The binder covered one face of a response regulatory domain from the Bacteroidota/Chlorobiota group. That surface consisted mainly of a helix with exposed hydrophobic side chains and charged residues at one end, together with a neighbouring strand.

Target sequence: MKMKNILFYSPDLSFCASVLMYFEKKYAVTTTNDFHQIEVFLKNSEFDMLILDSQPNEKIEQLICNIRPIPIIMTYVFTRNILTLESQIRSHVNAILYKPFDFEEMSGKIDILMAN

Starting binder, a 90-residue minibinder: EEELSTPEDVKKAVKKKGKKLGVPEEIVEEVIEAAEKSAEAAEKVVEKYEDKLSPELLAKARFLAKLALVLYMMVKNGEPFDFFFKEFLN

In silico complex, binder last:
């Protein structure tokens, strides 16, 4: 079976490194800490999933509305002041993981979405 | 608990992980040196070995290149990689 290809974005480089190491045997993970590189990667390679570690904002909304439909997971801290933007992005996002979570939770969400 | 923060720390960590994964040391060293320069340089090293390594070893070399790139970026930004990374690298 072919290993699934995941693009992981986070401004936190230690989180990027942790994701690479945790999933080393399970997924082909590519990481970037540069928001503007997300579309470059998606145009130049085929990915089975996009994971966005970011609070909801207008740049995220524009990105998810303008890319090809692939499974999208977002990870962020829940706050009441993001509820309007959160409701707007939910039509484009397949799962949300609220911090704090562990890698078993992340792996479980990835597995569920990849099975479909 | 030792704070890892220098390019030499990156080389040591990636060499140790490469040895644990069974990637030949000379390939690991080529990947490390290329990753310090750029992502494109690192990918060219991995491509050079496409016909010489099993698909499994090639995937491990690619992983080491991606890891080195992230760790070098952390060093460039003054971000130490802590004992969490020591656990994963060991």
């Amino acid at each position: 079976m072919k290993m699934k290809n995941i693009l992981f974005y986070s401004p936190d480089l230690s989180f990027c490194a942790s994701v690479l190491m945790y999933f080393e045997k399970k997924y082909a993970v590519t990481t970037t800490n540069d928001f503007h590189q997300i579309e470059v990667f998606l145009k130049n390679s085929e990915f089975d999933m996009l994971i966005l570690d970011s609070q909801p904002n207008e740049k995220i909304e524009q990105l998810i509305c303008n890319i090809r439909p692939i499974p999208i997971i977002m990870t962020y801290v829940f706050t009441r002041n993001i509820l309007t933007l959160e409701s707007q992005i939910r039509s484009h996002v397949n799962a949300i993981l609220y911090k704090p979570f562990d890698f078993e939770e992340m792996s479980g969400k990835i597995d569920i979405l990849m099975a479909n | 608990e030792e704070e890892l923060s220098t390019p030499e720390d990156v080389k040591k960590a990636v060499k140790k992980k490469g040895k644990k994964l069974g990637v030949p040391e000379e390939i690991v060293e080529e990947v490390i040196e290329a990753a310090e320069k750029s992502a494109e340089a690192a990918e060219k090293v991995v491509e050079k070995y496409e016909d010489k390594l099993s698909p499994e070893l090639l995937a491990k070399a690619r992983f080491l290149a991606k890891l080195a790139l992230v760790l070098y970026m952390m060093v460039k930004n003054g971000e130490p990689f802590d004992f969490f990374f020591k656990e994963f690298l060991n």

The structures and outcomes described here were all predicted by computation, and none was measured in an experiment.

Binder helix 4 supplied most of the starting interface. Its F63 lay against target L20, M21 and E24, while its K66 rested on target L20 and hydrogen-bonded to the backbone of target V29. Further along, binder L67 met target M21, binder V70 covered target A17, and binder M73 and M74 shared target L13. From helix 5, binder F85, F88 and L89 converged on target M21. Each mutant was made from the running best, initially this design, and compared with it.

## Mutant 1: K66R+F85L+F88Y

K66R+F85L+F88Y was predicted to weaken binding greatly. Binder R66 added a hydrogen bond to target T30, binder L85 still reached target A17 and M21, and binder Y88 lost touch with target Y22. A salt bridge also appeared between binder K17 and target E24. These contacts did not explain so large a loss, and no single edit could be blamed.

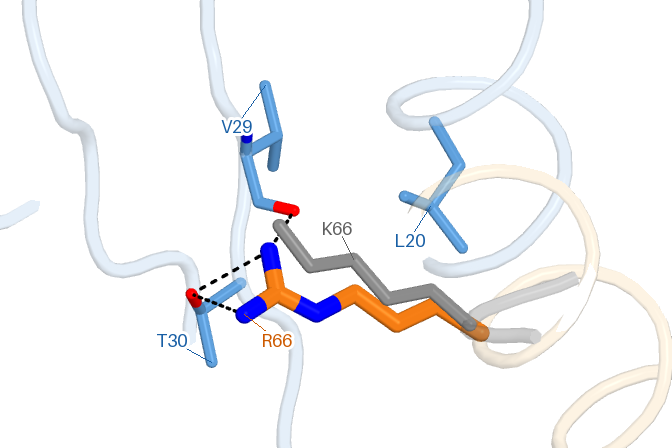
K66R beside target L20, V29 and T30, with the old side chain gray, the new one orange and target residues blue. Dashes in these pictures mark polar contacts in a single prediction; only those that persist from model to model count as bonds in the text.

## Mutant 2: M73Q

M73Q left predicted binding about the same and was not kept. Glutamine, similar to methionine in length, still lay against target L13, and its amide hydrogen-bonded to target N33. That bond may only have repaid the cost of drawing a polar group out of water.

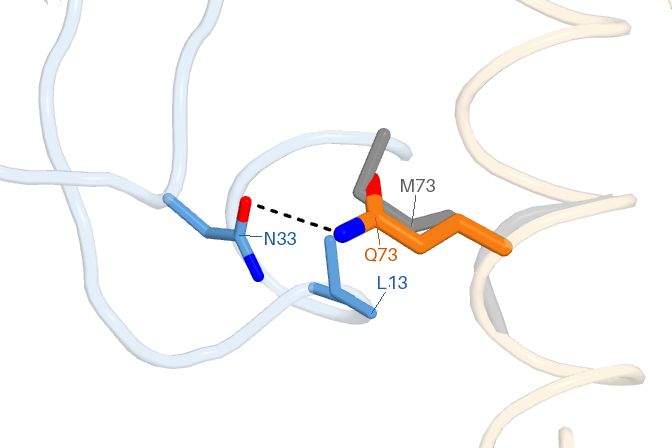
M73Q with target L13 and N33.

## Mutant 3: M73F

With M73F, binding was predicted to weaken sharply. Methionine had fitted against target L13, but the mutant could not be placed reliably on the target. A rigid ring was perhaps too bulky for a site that accepted two flexible, unbranched side chains.

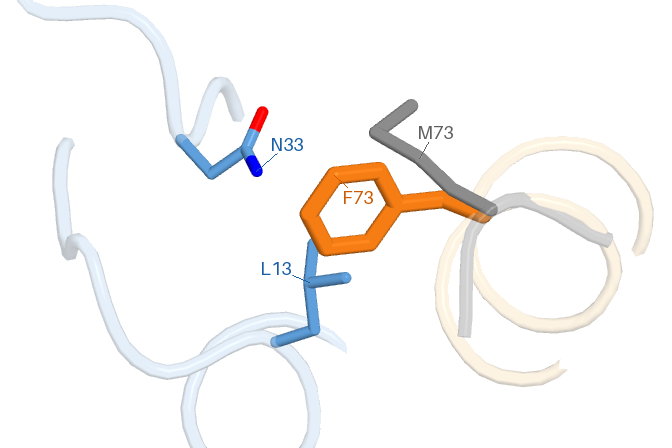
M73F laid onto the earlier design's pose, near target L13 and N33.

## Mutant 4: L21M+K66L+F88Y

L21M+K66L+F88Y weakened predicted binding by a wide margin. Leucine at binder position 66 still touched target L20 but had no amine to offer the backbone of target V29. The binder's new methionine and tyrosine both reached target E24, the binder shifted, and its F63 lost target M21. The missing backbone bond was a plausible cause, although the edits were not separated.

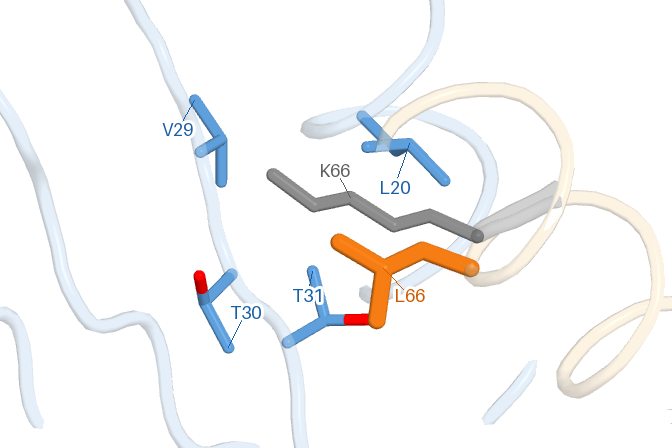
K66L beside target L20, V29, T30 and T31.

## Mutant 5: E79D

The edit E79D was predicted to weaken binding severely. Binder E79 sat in a loop and only grazed target L13, yet shortening it by one carbon, with its charge intact, left no dependable model of the complex. The contacts offered no explanation.

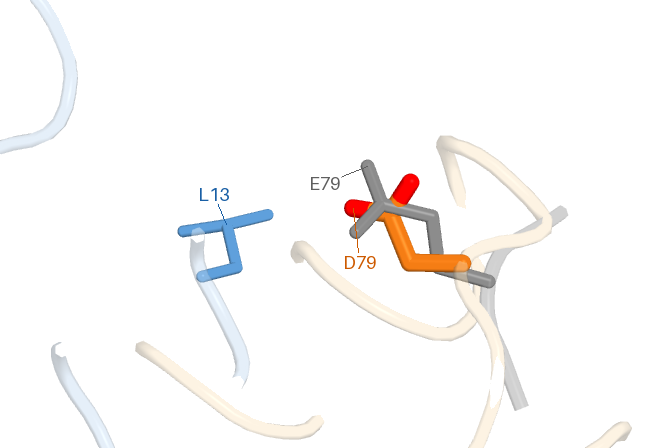
E79D near target L13.

## Mutant 6: E26K+A59R+M73Q

E26K+A59R+M73Q was predicted to strengthen binding, and all three edits entered the running best. Alanine at position 59 of binder helix 4 had made no lasting contact. Arginine reached target M3, hydrogen-bonded to the backbone of target E24 and formed a salt bridge with its carboxylate. Meanwhile, binder F85 lost target M21, and binder F88 lost target Y22.

Binder position 26 stayed off the interface, and M73Q alone had been neutral. A long, positive side chain meeting an acidic one was therefore the likeliest source of the gain, though A59R was never tried alone.

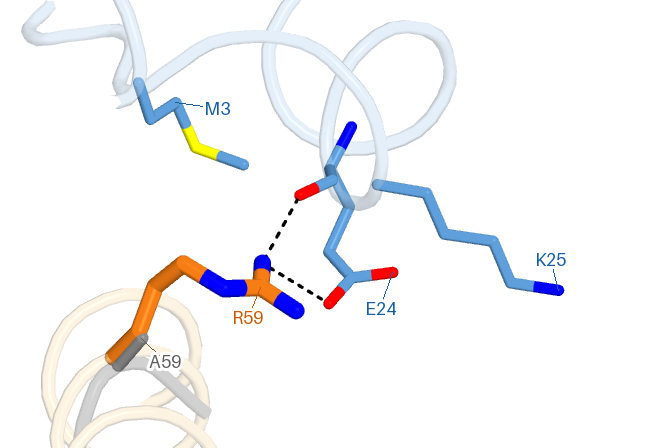
A59R with target M3, E24 and K25.

## Mutant 7: L67Q

Predicted binding became far weaker with L67Q. The leucine, on binder helix 4, had pressed against target M21, and without it the binder's placement was uncertain. An amide probably fared badly in this hydrophobic cluster, where it would shed water with few polar partners to compensate.

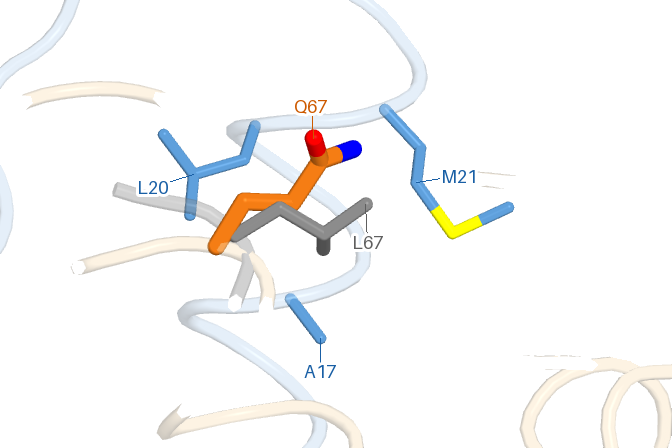
L67Q among target A17, L20 and M21.

## Mutant 8: K17R

K17R made little difference to predicted binding and was set aside. Lysine on binder helix 1 had brushed target M21, and arginine brushed both M21 and E24. The swap preserved the charge and made no firm contact, consistent with a peripheral position.

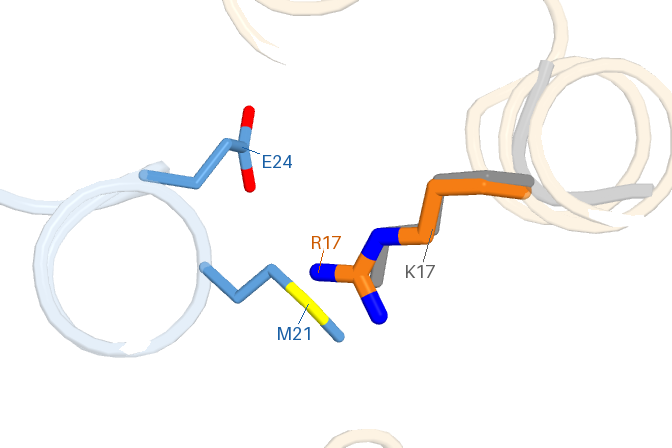
K17R near target M21 and E24.

## Mutant 9: L71I+E79N+F81H

Together, L71I+E79N+F81H were predicted to weaken binding. Binder L71 and E79 had lightly touched target A17 and L13, respectively, and binder F81 had rested on target S14. None of the replacements held a steady contact, although binder Q73 gained a hydrogen bond to target N33. Several small losses may have added up, or one edit may have dominated.

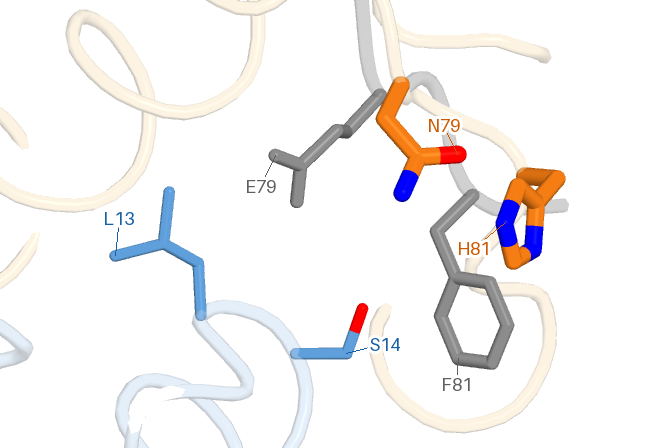
F81H and E79N near target L13 and S14.

## Mutant 10: N77K

After N77K, predicted binding was essentially unchanged, and the edit was dropped. Asparagine on binder helix 4 had skimmed target L13, and the longer lysine also skimmed target N33. The bond from binder Q73 to target N33 appeared again, without evident benefit.

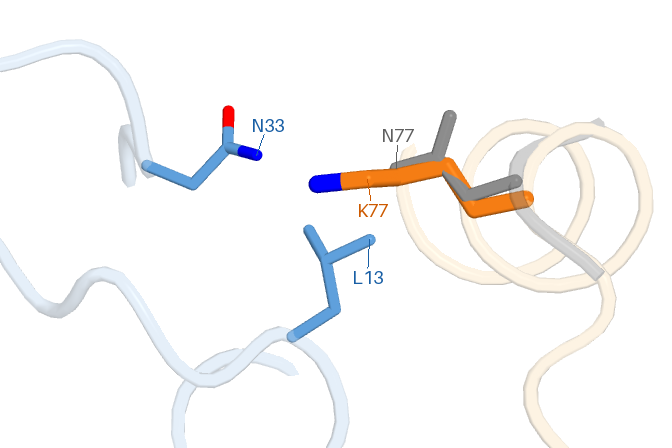
N77K beside target L13 and N33.

## Mutant 11: F81S

F81S was predicted neither to strengthen nor to weaken binding appreciably, so the running best stood. Serine gave up the contact between this binder loop position and target S14. That contact thus seemed dispensable, and its loss alone was unlikely to explain mutant 9.

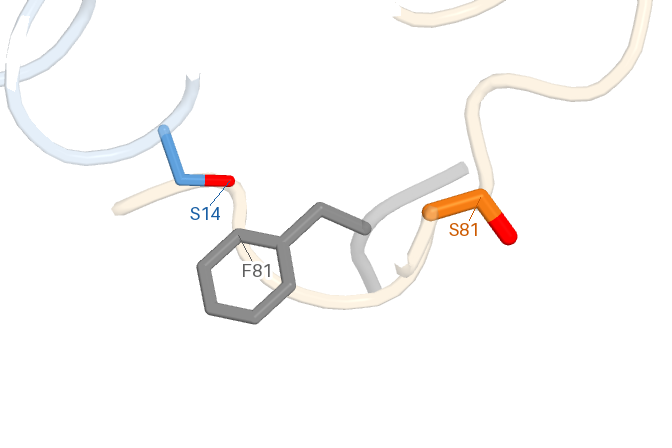
F81S with target S14.

## Mutant 12: K66R

On its own, K66R was predicted to weaken binding. In the running best, binder K66 lay against target L20 and V29 and hydrogen-bonded to target T30 and the V29 backbone. Arginine kept both bonds but lost the close fit against V29. Lysine's slimmer tip apparently suited the space beside the strand better than a broad guanidinium group of equal charge.

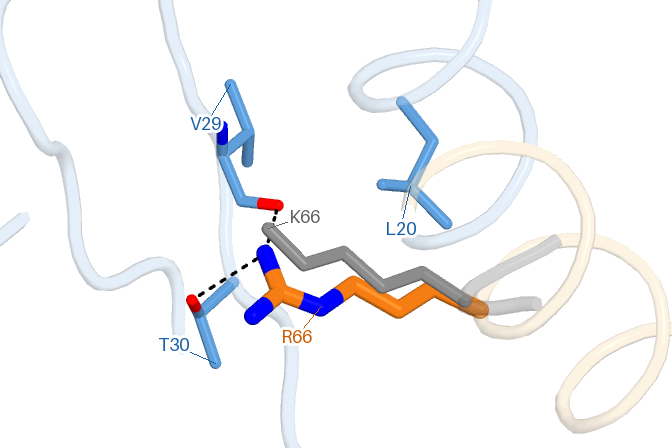
K66R against target L20, V29 and T30.

## Mutant 13: R59A+F81I+F88Y

A large weakening of binding was predicted for R59A+F81I+F88Y. Alanine surrendered the arginine's contacts with target M3 and E24, isoleucine lost target S14, and tyrosine touched target Y22 as well as M21. Removing the salt bridge was a reasonable suspect. However, all three mutants carrying F88Y had fared very poorly, so the added hydroxyl could not be cleared.

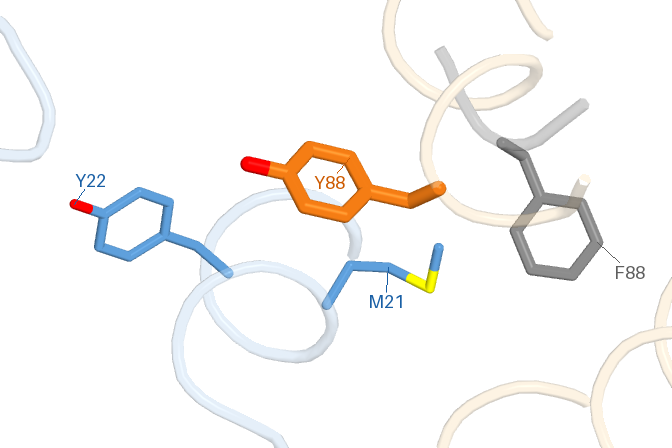
F88Y beside target M21 and Y22.

## Mutant 14: F63M

F63M weakened the predicted binding. The ring on binder helix 4 had spanned target L20, M21 and E24, whereas methionine retained only E24. A new contact between binder L67 and target A17 did not make up the difference. Covering this stretch of helix seemed to take the breadth of a ring as well as hydrophobicity.

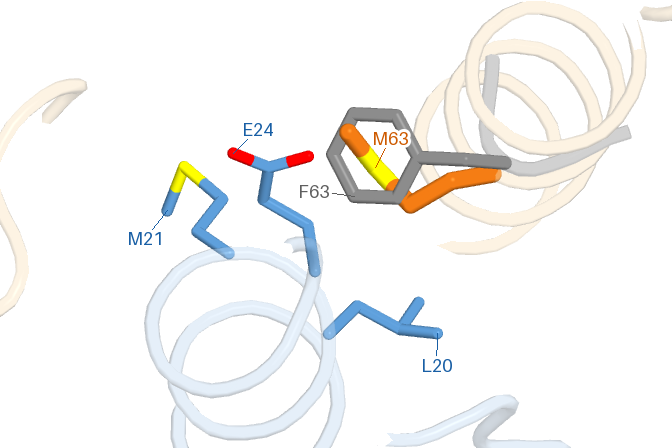
F63M with target L20, M21 and E24.

## Mutant 15: F84M

With F84M, predicted binding stayed about level, and the edit was not carried forward. Neither phenylalanine nor methionine at this position on binder helix 5 made a lasting contact with the target, which fitted the outcome.

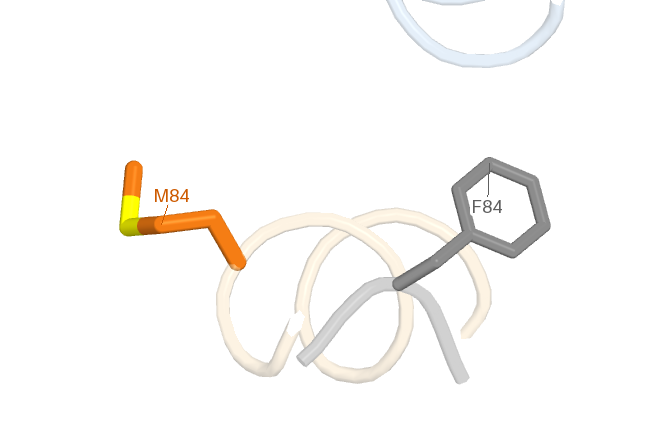
F84M with the old binder laid onto the new pose and no target residue near enough to draw.

## Mutant 16: F84L

F84L was predicted to strengthen binding and joined the running best. Unlike phenylalanine or methionine, leucine settled against target A17 and M21. Its compact, branched shape may have let helix 5 sit more snugly on this hydrophobic patch. Other contacts adjusted too: binder K17 met target M21, binder Q73 bonded to target N33, and binder F83 replaced F81 against target S14.

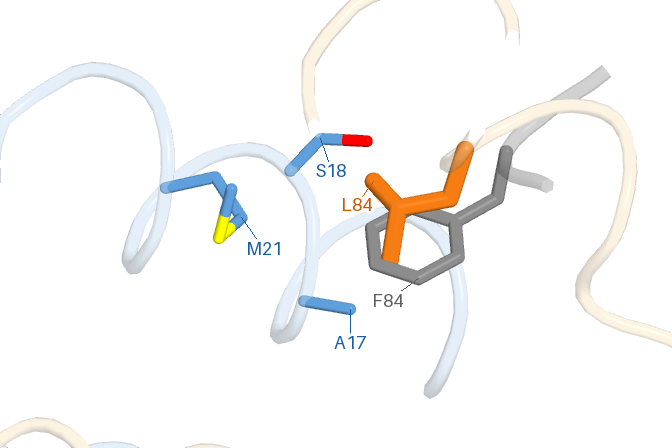
F84L beside target A17, S18 and M21.

## Mutant 17: F63R+Q73I+L84I

For F63R+Q73I+L84I, the prediction was much weaker binding. No trustworthy arrangement of the complex emerged, so only the old contacts gave clues. The edits put a charge where a ring had covered target L20 and M21, removed the amide bonded to target N33, and moved the branch point of the side chain facing target A17. Any of these could have contributed.

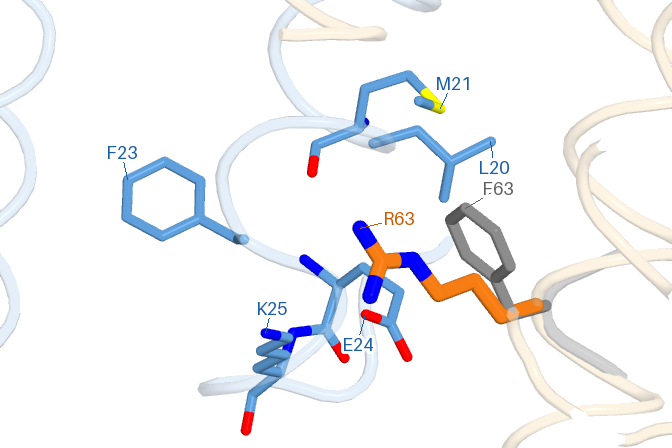
F63R laid onto the earlier design's pose, near target L20, M21 and E24.

## Mutant 18: L89I

Binding was predicted to weaken with L89I. Leucine, near the end of binder helix 5, had touched target M21. Isoleucine instead met target F15, K99, F101 and F103, with a hydrogen bond between its backbone and that of F101. Meanwhile binder F83, L84 and F88 lost target S14, A17 and S18, respectively. The new contacts apparently came at the expense of helix 5's hold on the main patch.

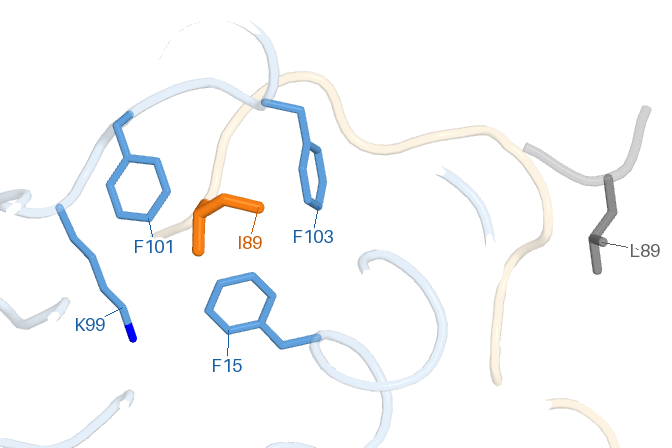
L89I with target F15, K99, F101 and F103, the old binder laid onto the new pose.

## What the target wanted

The best design overall was mutant 16, carrying E26K+A59R+M73Q+F84L. It was predicted to bind far more strongly than the start, and its interface was modelled with confidence.

Final binder sequence: EEELSTPEDVKKAVKKKGKKLGVPEKIVEEVIEAAEKSAEAAEKVVEKYEDKLSPELLRKARFLAKLALVLYQMVKNGEPFDFLFKEFLN

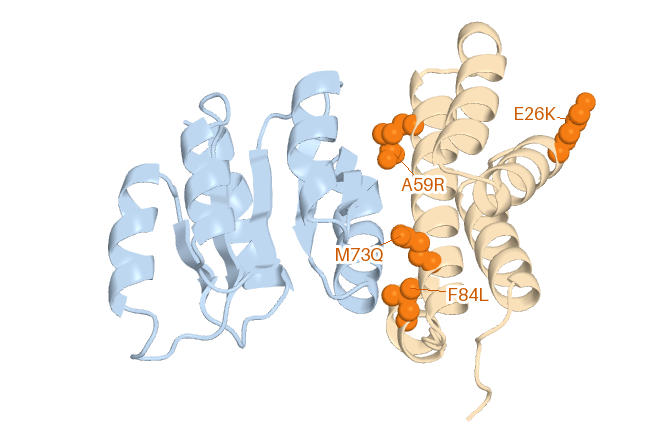
The whole final complex, with the target pale blue, the binder pale orange and side chains that differ from the start as orange spheres.

The predictions favored a hydrophobic cluster around target A17, L20 and M21, supplied by binder F63, L67, V70, L84, F88 and L89. Shape mattered within it: phenylalanine did better than methionine at binder position 63, and leucine was the best side chain tried at 67, 84 and 89.

Around that cluster, they favored long polar side chains: binder K66 against target V29 and T30 and, probably, binder R59 paired with target E24. Beside target L13, binder position 73 accepted flexible methionine or glutamine. Binder positions 17, 77 and 81 each tolerated the single edit tried there.

The binder changes to avoid were a polar residue at 67, a bulky ring at 73 and, less certainly, tyrosine at 88. Even the conservative swaps K66R, E79D and L89I weakened predicted binding, so chemical similarity was no guarantee of a good fit.